# Side-chain swaps in a minibinder against PTS fructose transporter subunit IIA

The target is the bacterial PTS fructose transporter subunit IIA.

Target sequence: MSVLLNTELTNVNAEAADRDQVLTAMAHQLDESGVTNAGFLEALLKREENYPTGLPISGGVAIPHTDPQYVTRDALAVTTLRTPVLFGQMGGSEEDEVSVSVVILMALSNADDHLSMLQNIVKSIQDGDLMKTIRNAAEPEEIVSLVRAMIPSDTEAA

Starting binder sequence: DDDDDEDVFAIATYIYSALARYLERNGDEDVEIAEELLEKLREIIRVLLRRIIRRQRRRRRRRRRRRRR

The two are predicted to dock like this:
């Protein structure tokens, strides 16, 4: 099953007051695309609060996600932030926060194997030049193209 | 080496996500071992993040030194 990734799930230079506002806006876009079940946003906010995904690498990246039961189809939503927003640090204490400039919200519907997608995304966000290009993109189409390259699915469809 | 750290970090984040899911679904059942593993995993993630940050700083410094002024 292919991953839904398009310009309607992508926001360039967005403004938000805090983490929860960013996640709420992105979850709404996923809901409008028909890929989430009731309870997705509440579960997402709870997961990020208790098990934060902020990473102080490549200019600040977060990779929020929640349980597959809230997702009907694999999708990625991407937001670049005009002004960084604080997320908790993955592996950190309650006091450890990250100034995040890029949020990649993962809607993952299959519990059996998210490993390949998560691994590819996590490896790609360690590329500082790639992430700088994403942060500086002026058009959502450019971000979609760059993020699509992170996931290795279309060679099988040749 | 650096490529191994990148791969290990990706695996560590997957395990972090899996443990988070397990702990949220199982509540007060026998989760003491999983919480202990999660704390050790947090430590590993912090070490790997410091290495990645250091590598990114070295790459940025090398590009600045090669720039023409």
């Amino acid at each position: 099953m292919s991953v839904l990734l398009n310009t309607e799930l992508t926001n360039v230079n967005a403004e938000a007051a805090d983490r929860d506002q960013v996640l709420t806006a992105m979850a709404h876009q996923l809901d409008e695309s028909g890929v989430t079940n009731a309870g997705f946003l509440e579960a997402l906010l709870k997961r990020e609060e208790n098990y934060p995904t902020g990473l102080p690498i490549s200019g600040g990246v977060a990779i929020p996600h929640t349980d597959p039961q809230y997702v009907t189809r694999d999708a990625l939503a991407v937001t670049t932030l005009r002004t960084p927003v604080l997320f908790g640090q993955m592996g950190g204490s309650e006091e450890d926060e990250v100034s995040v400039s890029v949020v990649i919200l993962m809607a993952l519907s299959n519990a059996d194997d998210h490993l390949s997608m998560l691994q590819n995304i996590v490896k790609s966000i360690q590329d500082g030049d790639l992430m700088k290009t994403i942060r500086n993109a002026a058009e959502p189409e450019e971000i979609v193209s760059l993020v699509r390259a992170m996931i290795p699915s279309d060679t099988e469809a040749a | 080496d650096d490529d191994d750290d990148e791969d290990v970090f990706a695996i560590a984040t997957y395990i972090y996500s899996a443990l988070a899911r397990y702990l949220e679904r199982n509540g007060d059942e026998d989760v003491e071992i999983a919480e202990e593993l999660l704390e050790k995993l947090r430590e590993i993630i912090r070490v790997l993040l410091r290495r990645i940050i250091r590598r990114q700083r070295r790459r940025r410094r090398r590009r600045r030194r090669r720039r023409r002024r």

Nothing here has been tested in the laboratory; all structures and effects on binding are a model's predictions.

## The second helix against the target's loops

Trial 1 makes the swap R42K in the binder's second helix, and predicted affinity rises. Arginine and lysine both rest against target Gly91 and both are positively charged, so the contacts do not explain the gain. This design becomes the reference, the best so far, on which new swaps are made and judged.

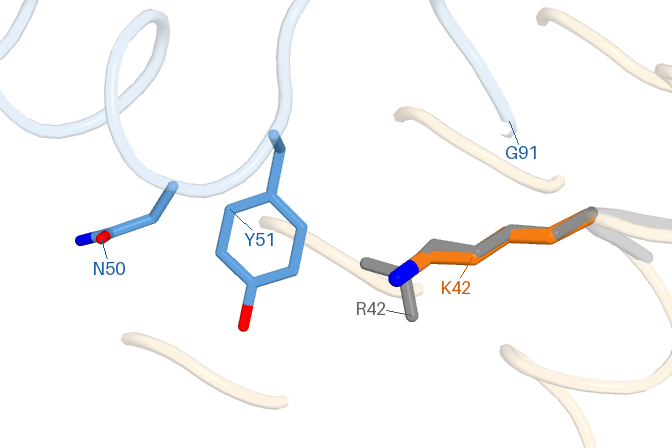
R42K beside target Asn50, Tyr51 and Gly91, with the old side chain gray, the new one orange and target residues blue. Only one of the repeated predictions is pictured each time, with dashes for its possible hydrogen bonds; the text counts only contacts that most of the models share.

With Q56T, in trial 2, the binder is predicted to bind more weakly, and the swap is dropped. Binder Gln56 hydrogen-bonds to the side chain of target Ser58 and the backbones of Ser58 and Gln126. Threonine makes no lasting contact, probably because it is too short to reach, and binder Ile52 also leaves target Ile57.

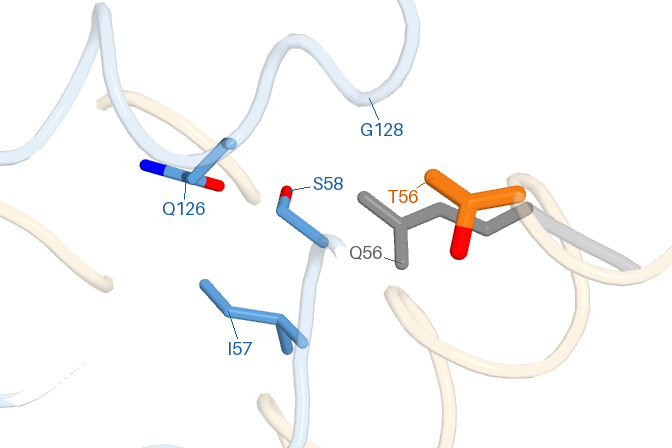
Q56T near target Ile57, Ser58, Gln126 and Gly128.

## The first helix and the target surface around Val122

Trial 3 combines E6A, Y14M and R21F in the first helix, and the modelled interface deteriorates. Ala6 lacks the backbone hydrogen bond that binder Glu6 makes to target Gln126. Met14 keeps target Leu115 and Leu118 but loses His114, while Phe21 loses target Pro68 and sets a nonpolar ring against acidic Asp67. Any of these could contribute, and none is kept.

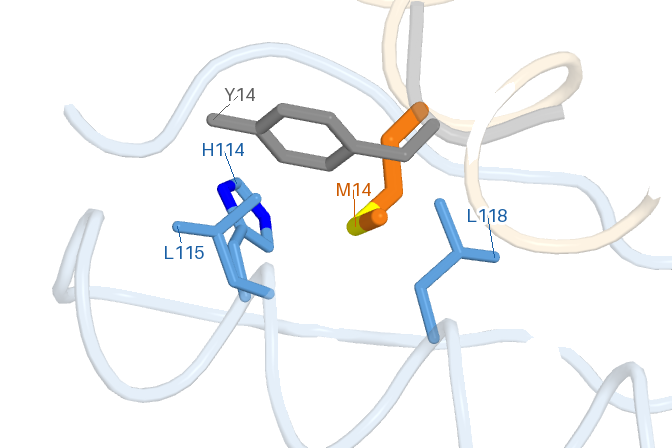
Y14M with target His114, Leu115 and Leu118.

Y14L alone, in trial 4, leaves predicted affinity about the same. Leucine stays against target Leu115 and Leu118 and trades His114 for Gln119. This patch appears to accept a nonpolar side chain with or without an aromatic ring. The reference retains Tyr14.

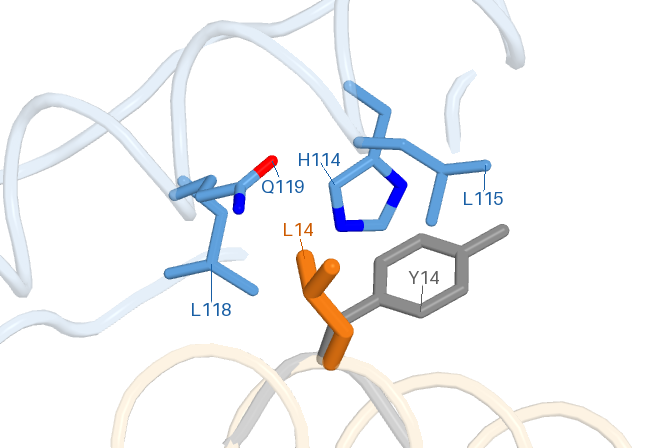
Y14L among target His114, Leu115, Leu118 and Gln119.

Trial 5 introduces A10V, and by the model the design is about as likely to bind as the reference. Both side chains lie against target Gln119, Val122 and Lys123. The extra methyl groups evidently fit but find no new partner, and the binder keeps Ala10.

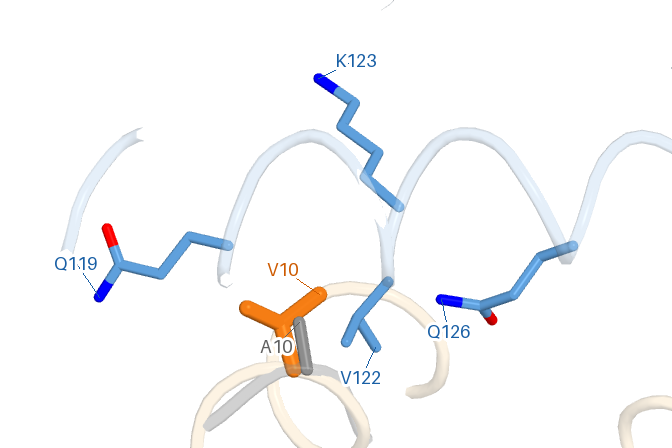
A10V facing target Gln119, Val122, Lys123 and Gln126.

In trial 6, F9Y, A10S and L23K make predicted affinity fall sharply, and all are discarded. The model cannot place this binder reliably, so only the old contacts are available: binder Phe9 against target Leu55 and Val122, Ala10 also by Val122, and Leu23 against target Tyr51. Each swap adds polarity where a nonpolar side chain touches the target, a plausible cost that cannot be assigned to one position.

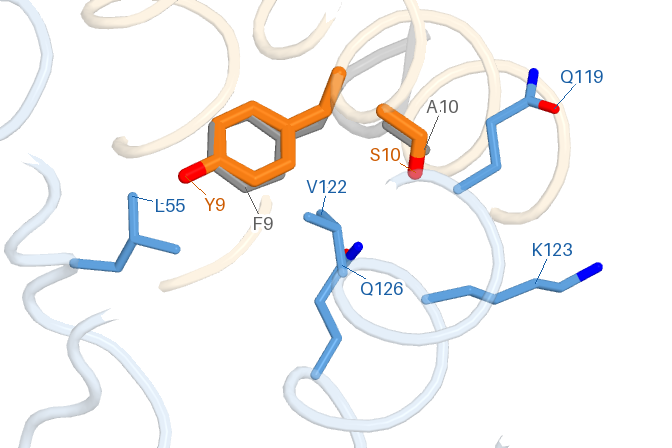
A10S and F9Y with target Leu55, Gln119, Val122, Lys123 and Gln126.

Trial 7 brings together D7I, F9S and A10W, giving a design that the model finds far less likely to bind. Its bound position is again uncertain. Isoleucine cannot form the salt bridge from binder Asp7 to target Lys123, serine removes the ring that covers target Leu55 and Val122, and rigid tryptophan may fit poorly against the target helix. These causes cannot be separated, and the reference stands.

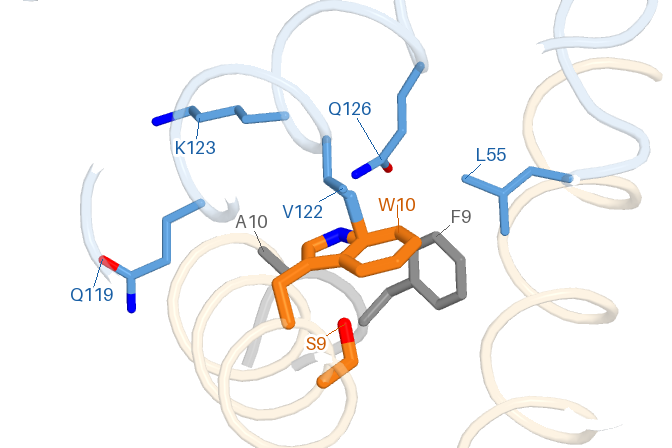
A10W and F9S near target Leu55, Gln119, Val122, Lys123 and Gln126.

## Polar contacts along both helices

With D7M, R25Y and Q56K, in trial 8, the binder is predicted to bind much more weakly. Met7 gives up the salt bridge to target Lys123, and Tyr25 loses marginal contact with target Asp67 and Gln69. Lys56 only grazes target Ser58 and Gln126, without glutamine's hydrogen bonds. Binder Arg21, Ile52 and Ile53 also part from target Pro68, Ile57 and Pro56, respectively. Trial 2 makes position 56 a likely contributor, and the set is rejected.

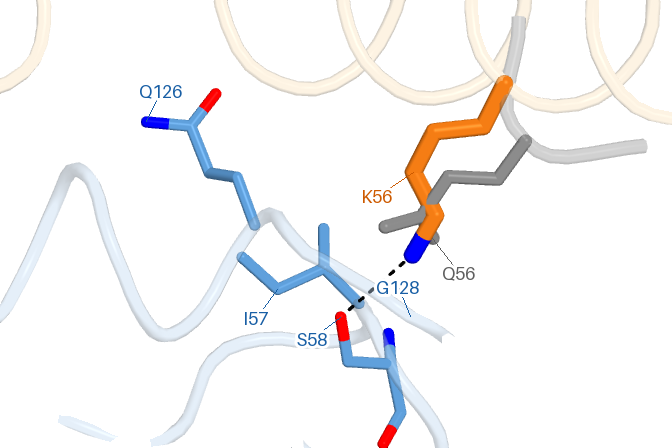
Q56K beside target Ile57, Ser58, Gln126 and Gly128.

Trial 9 makes E6D, A10R and L23I, with little change in predicted affinity. Asp6 still touches target Gln126 but lacks the backbone hydrogen bond, Arg10 keeps alanine's partners, and Ile23 only brushes target Tyr51. Binder Asp7 loses its salt bridge, and binder Tyr16 its hydrogen bond to the Tyr51 backbone. Either these losses are minor or something offsets them, perhaps the larger surface of the flexible arginine. The swaps are not carried forward.

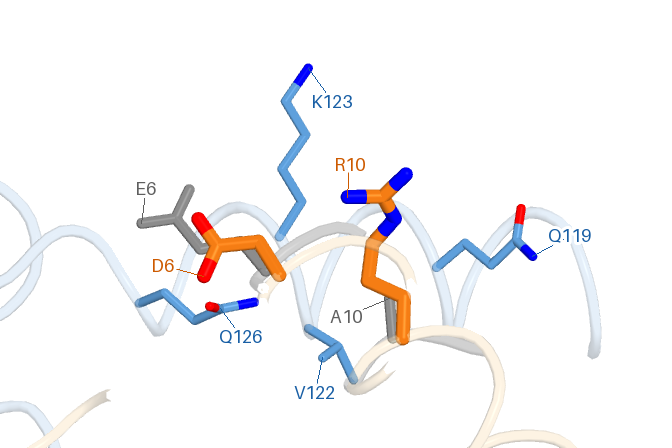
A10R and E6D with target Gln119, Val122, Lys123 and Gln126.

After I11R, in trial 10, the modelled interface is essentially no better or worse. Isoleucine and arginine each make only glancing contact with target Gln119, which probably explains why adding a charge here matters so little. The reference keeps Ile11.

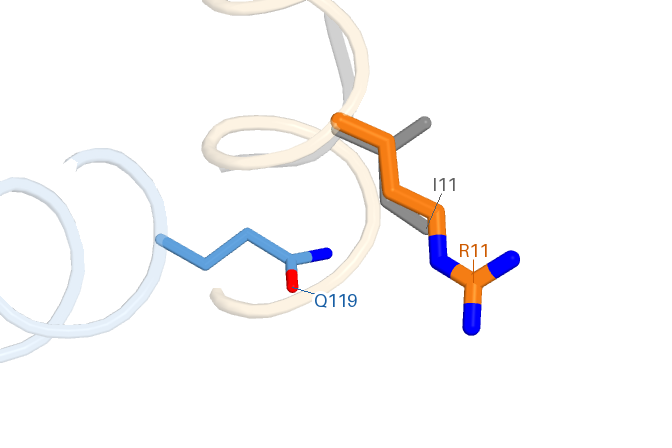
I11R next to target Gln119.

Trial 11 combines Y16L, I52A and Q56E, and predicted affinity falls steeply. No dependable complex emerges for this variant. In the reference, binder Tyr16 lies against target Tyr51 and Met90 and hydrogen-bonds to the backbones of Tyr51 and Pro52, which a leucine side chain cannot do. Alanine removes most of the bulk that binder Ile52 sets against target Ile57 and Gln126, and glutamate lacks glutamine's hydrogen-bond donor. Both helices may lose their hold at once, and the swaps are dropped.

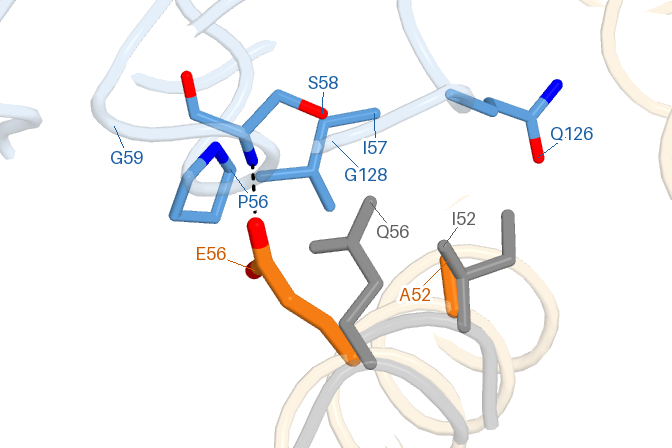
Q56E and I52A with target Pro56, Ile57, Ser58 and Gln126.

R25K, I53R and Q56E, in trial 12, yield a design that is less likely to bind, by the model. Lys25 scarcely reaches target Asp67, while Arg53 stays on target Pro56 and adds a hydrogen bond to its backbone. Glu56 touches target Ile57 and still bonds to Ser58, but no longer to the Gln126 backbone. That missing bond may outweigh the new one, although the trial does not isolate it. The reference is unchanged.

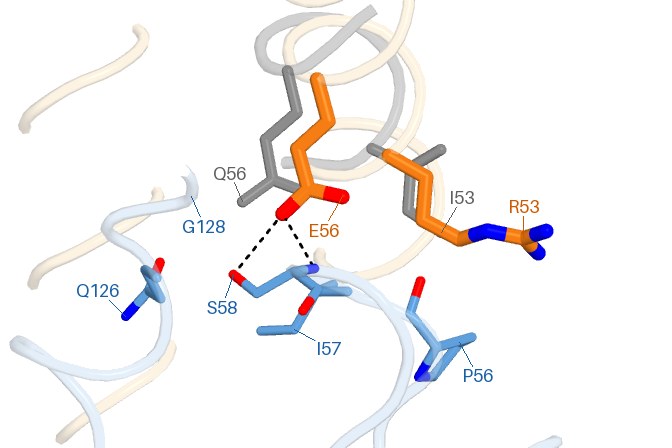
Q56E and I53R near target Pro56, Ile57, Ser58 and Gln126.

## The target surface around Arg47, Tyr51 and Met90

Trial 13 makes the single swap E24H, and the modelled interface deteriorates severely. Glu24, in the binder's first helix, lies against target Arg47 and Tyr51 and forms a salt bridge with Arg47, despite the like charge of nearby target Asp67. Histidine contacts target Lys46 instead. Binder Ala20 leaves Arg47, Arg21 leaves target Pro68, and Tyr16 loses its bond to the Tyr51 backbone. A new backbone hydrogen bond from binder Ser17 to Arg47 does not compensate. The salt bridge seems to position this stretch of helix, and Glu24 stays.

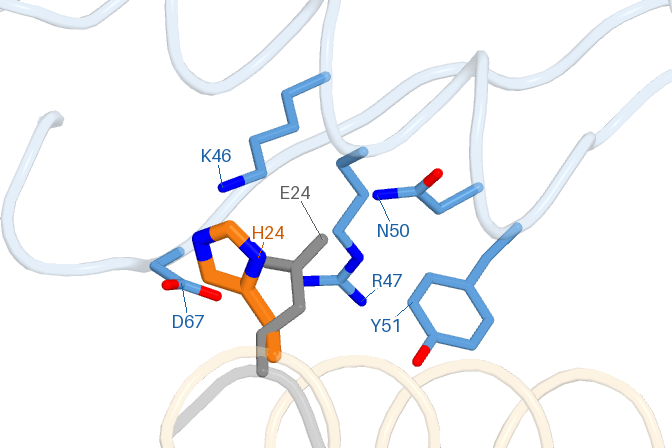
E24H among target Lys46, Arg47, Asn50, Tyr51 and Asp67.

In trial 14, the binder carrying T13W, Y16V and I45F is predicted to bind far more weakly. All of the original residues touch target Met90, and binder Thr13 also meets target Val122. The model settles on no reliable arrangement for the variant. The new rings may crowd Met90 while valine forfeits tyrosine's hydrogen bonds, and none of the swaps is retained.

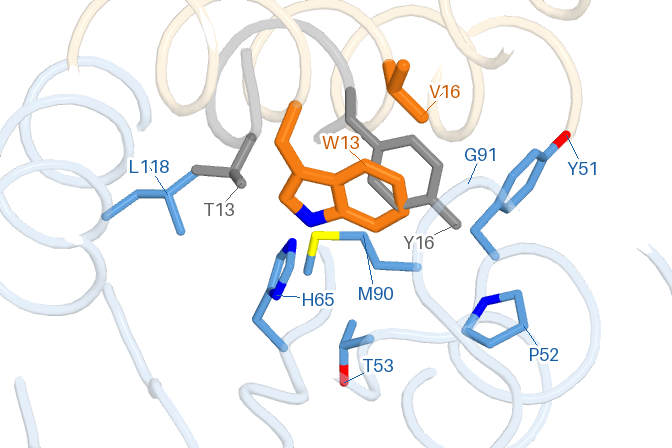
T13W and Y16V with target Tyr51, Pro52, His65, Met90 and Leu118.

Trial 15 introduces T13V, L38M and L49I, and the modelled interface improves. Each position keeps its target partners: Val13 meets Met90 and Val122, and on the second helix Met38 meets Tyr51 and Ile49 meets Leu55 and Pro56. Binder Arg55 also gains a hydrogen bond to target Gln126. Valine replaces threonine's hydroxyl with a methyl, which plausibly suits its nonpolar neighbours, but the gain belongs to the set as a whole. All three swaps enter the reference.

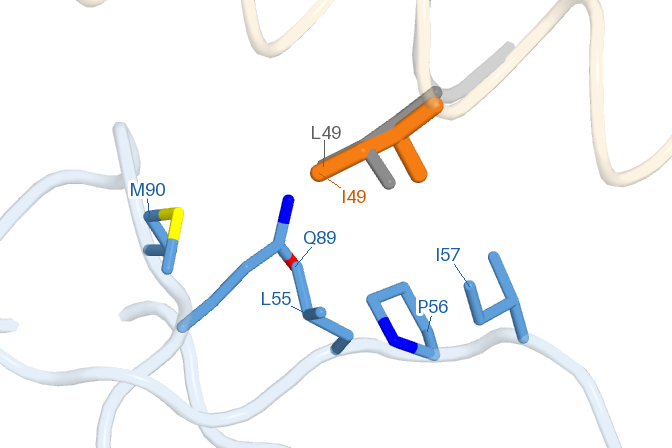
L49I beside target Leu55, Pro56, Ile57, Gln89 and Met90.

## The first helix at target Gln126

With E6Q, in trial 16, predicted affinity holds roughly steady. Gln6 keeps both the contact and the backbone hydrogen bond with target Gln126, suggesting that neither needs a negative charge. Binder Arg21 loses target Pro68 without evident cost. The swap is not adopted.

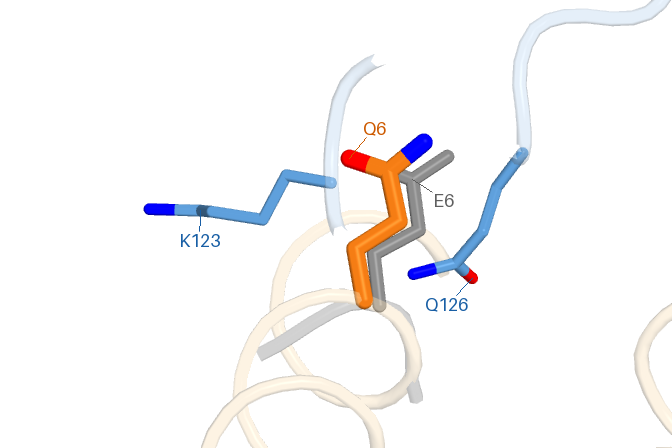
E6Q near target Lys123 and Gln126.

## The whole interface

The best design overall comes from trial 15. It carries T13V, L38M, R42K and L49I, has a confidently modelled interface, and is predicted to bind more tightly than the starting binder.

Final binder sequence: DDDDDEDVFAIAVYIYSALARYLERNGDEDVEIAEELMEKLKEIIRVLIRRIIRRQRRRRRRRRRRRRR

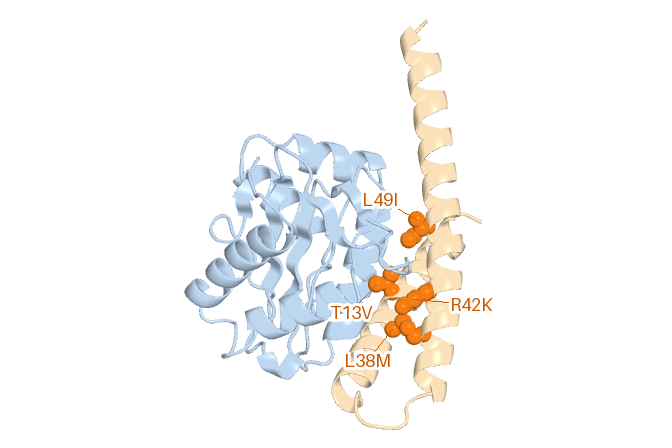
The final complex, with the target pale blue, the binder pale orange and the side chains that differ from the start as orange spheres.

The predictions favor a binder with nonpolar packing between specific polar anchors. The clearest anchors are glutamate at position 24, paired with target Arg47, and glutamine at 56, bonded to target Ser58 and Gln126. Combined swaps suggest, less firmly, keeping phenylalanine at 9 against target Leu55 and Val122, tyrosine at 16 against target Tyr51 and Met90, and isoleucine at 45 and 52. Valine at 13, methionine at 38 and isoleucine at 49 are favored as a group, and lysine is preferred to arginine at 42.

Binder positions 6, 10, 11 and 14 tolerate some variation without predicted gain. The model disfavors histidine at 24 and every tested replacement at 56, along with combinations that put large rings beside target Met90 or polar side chains into the nonpolar contacts.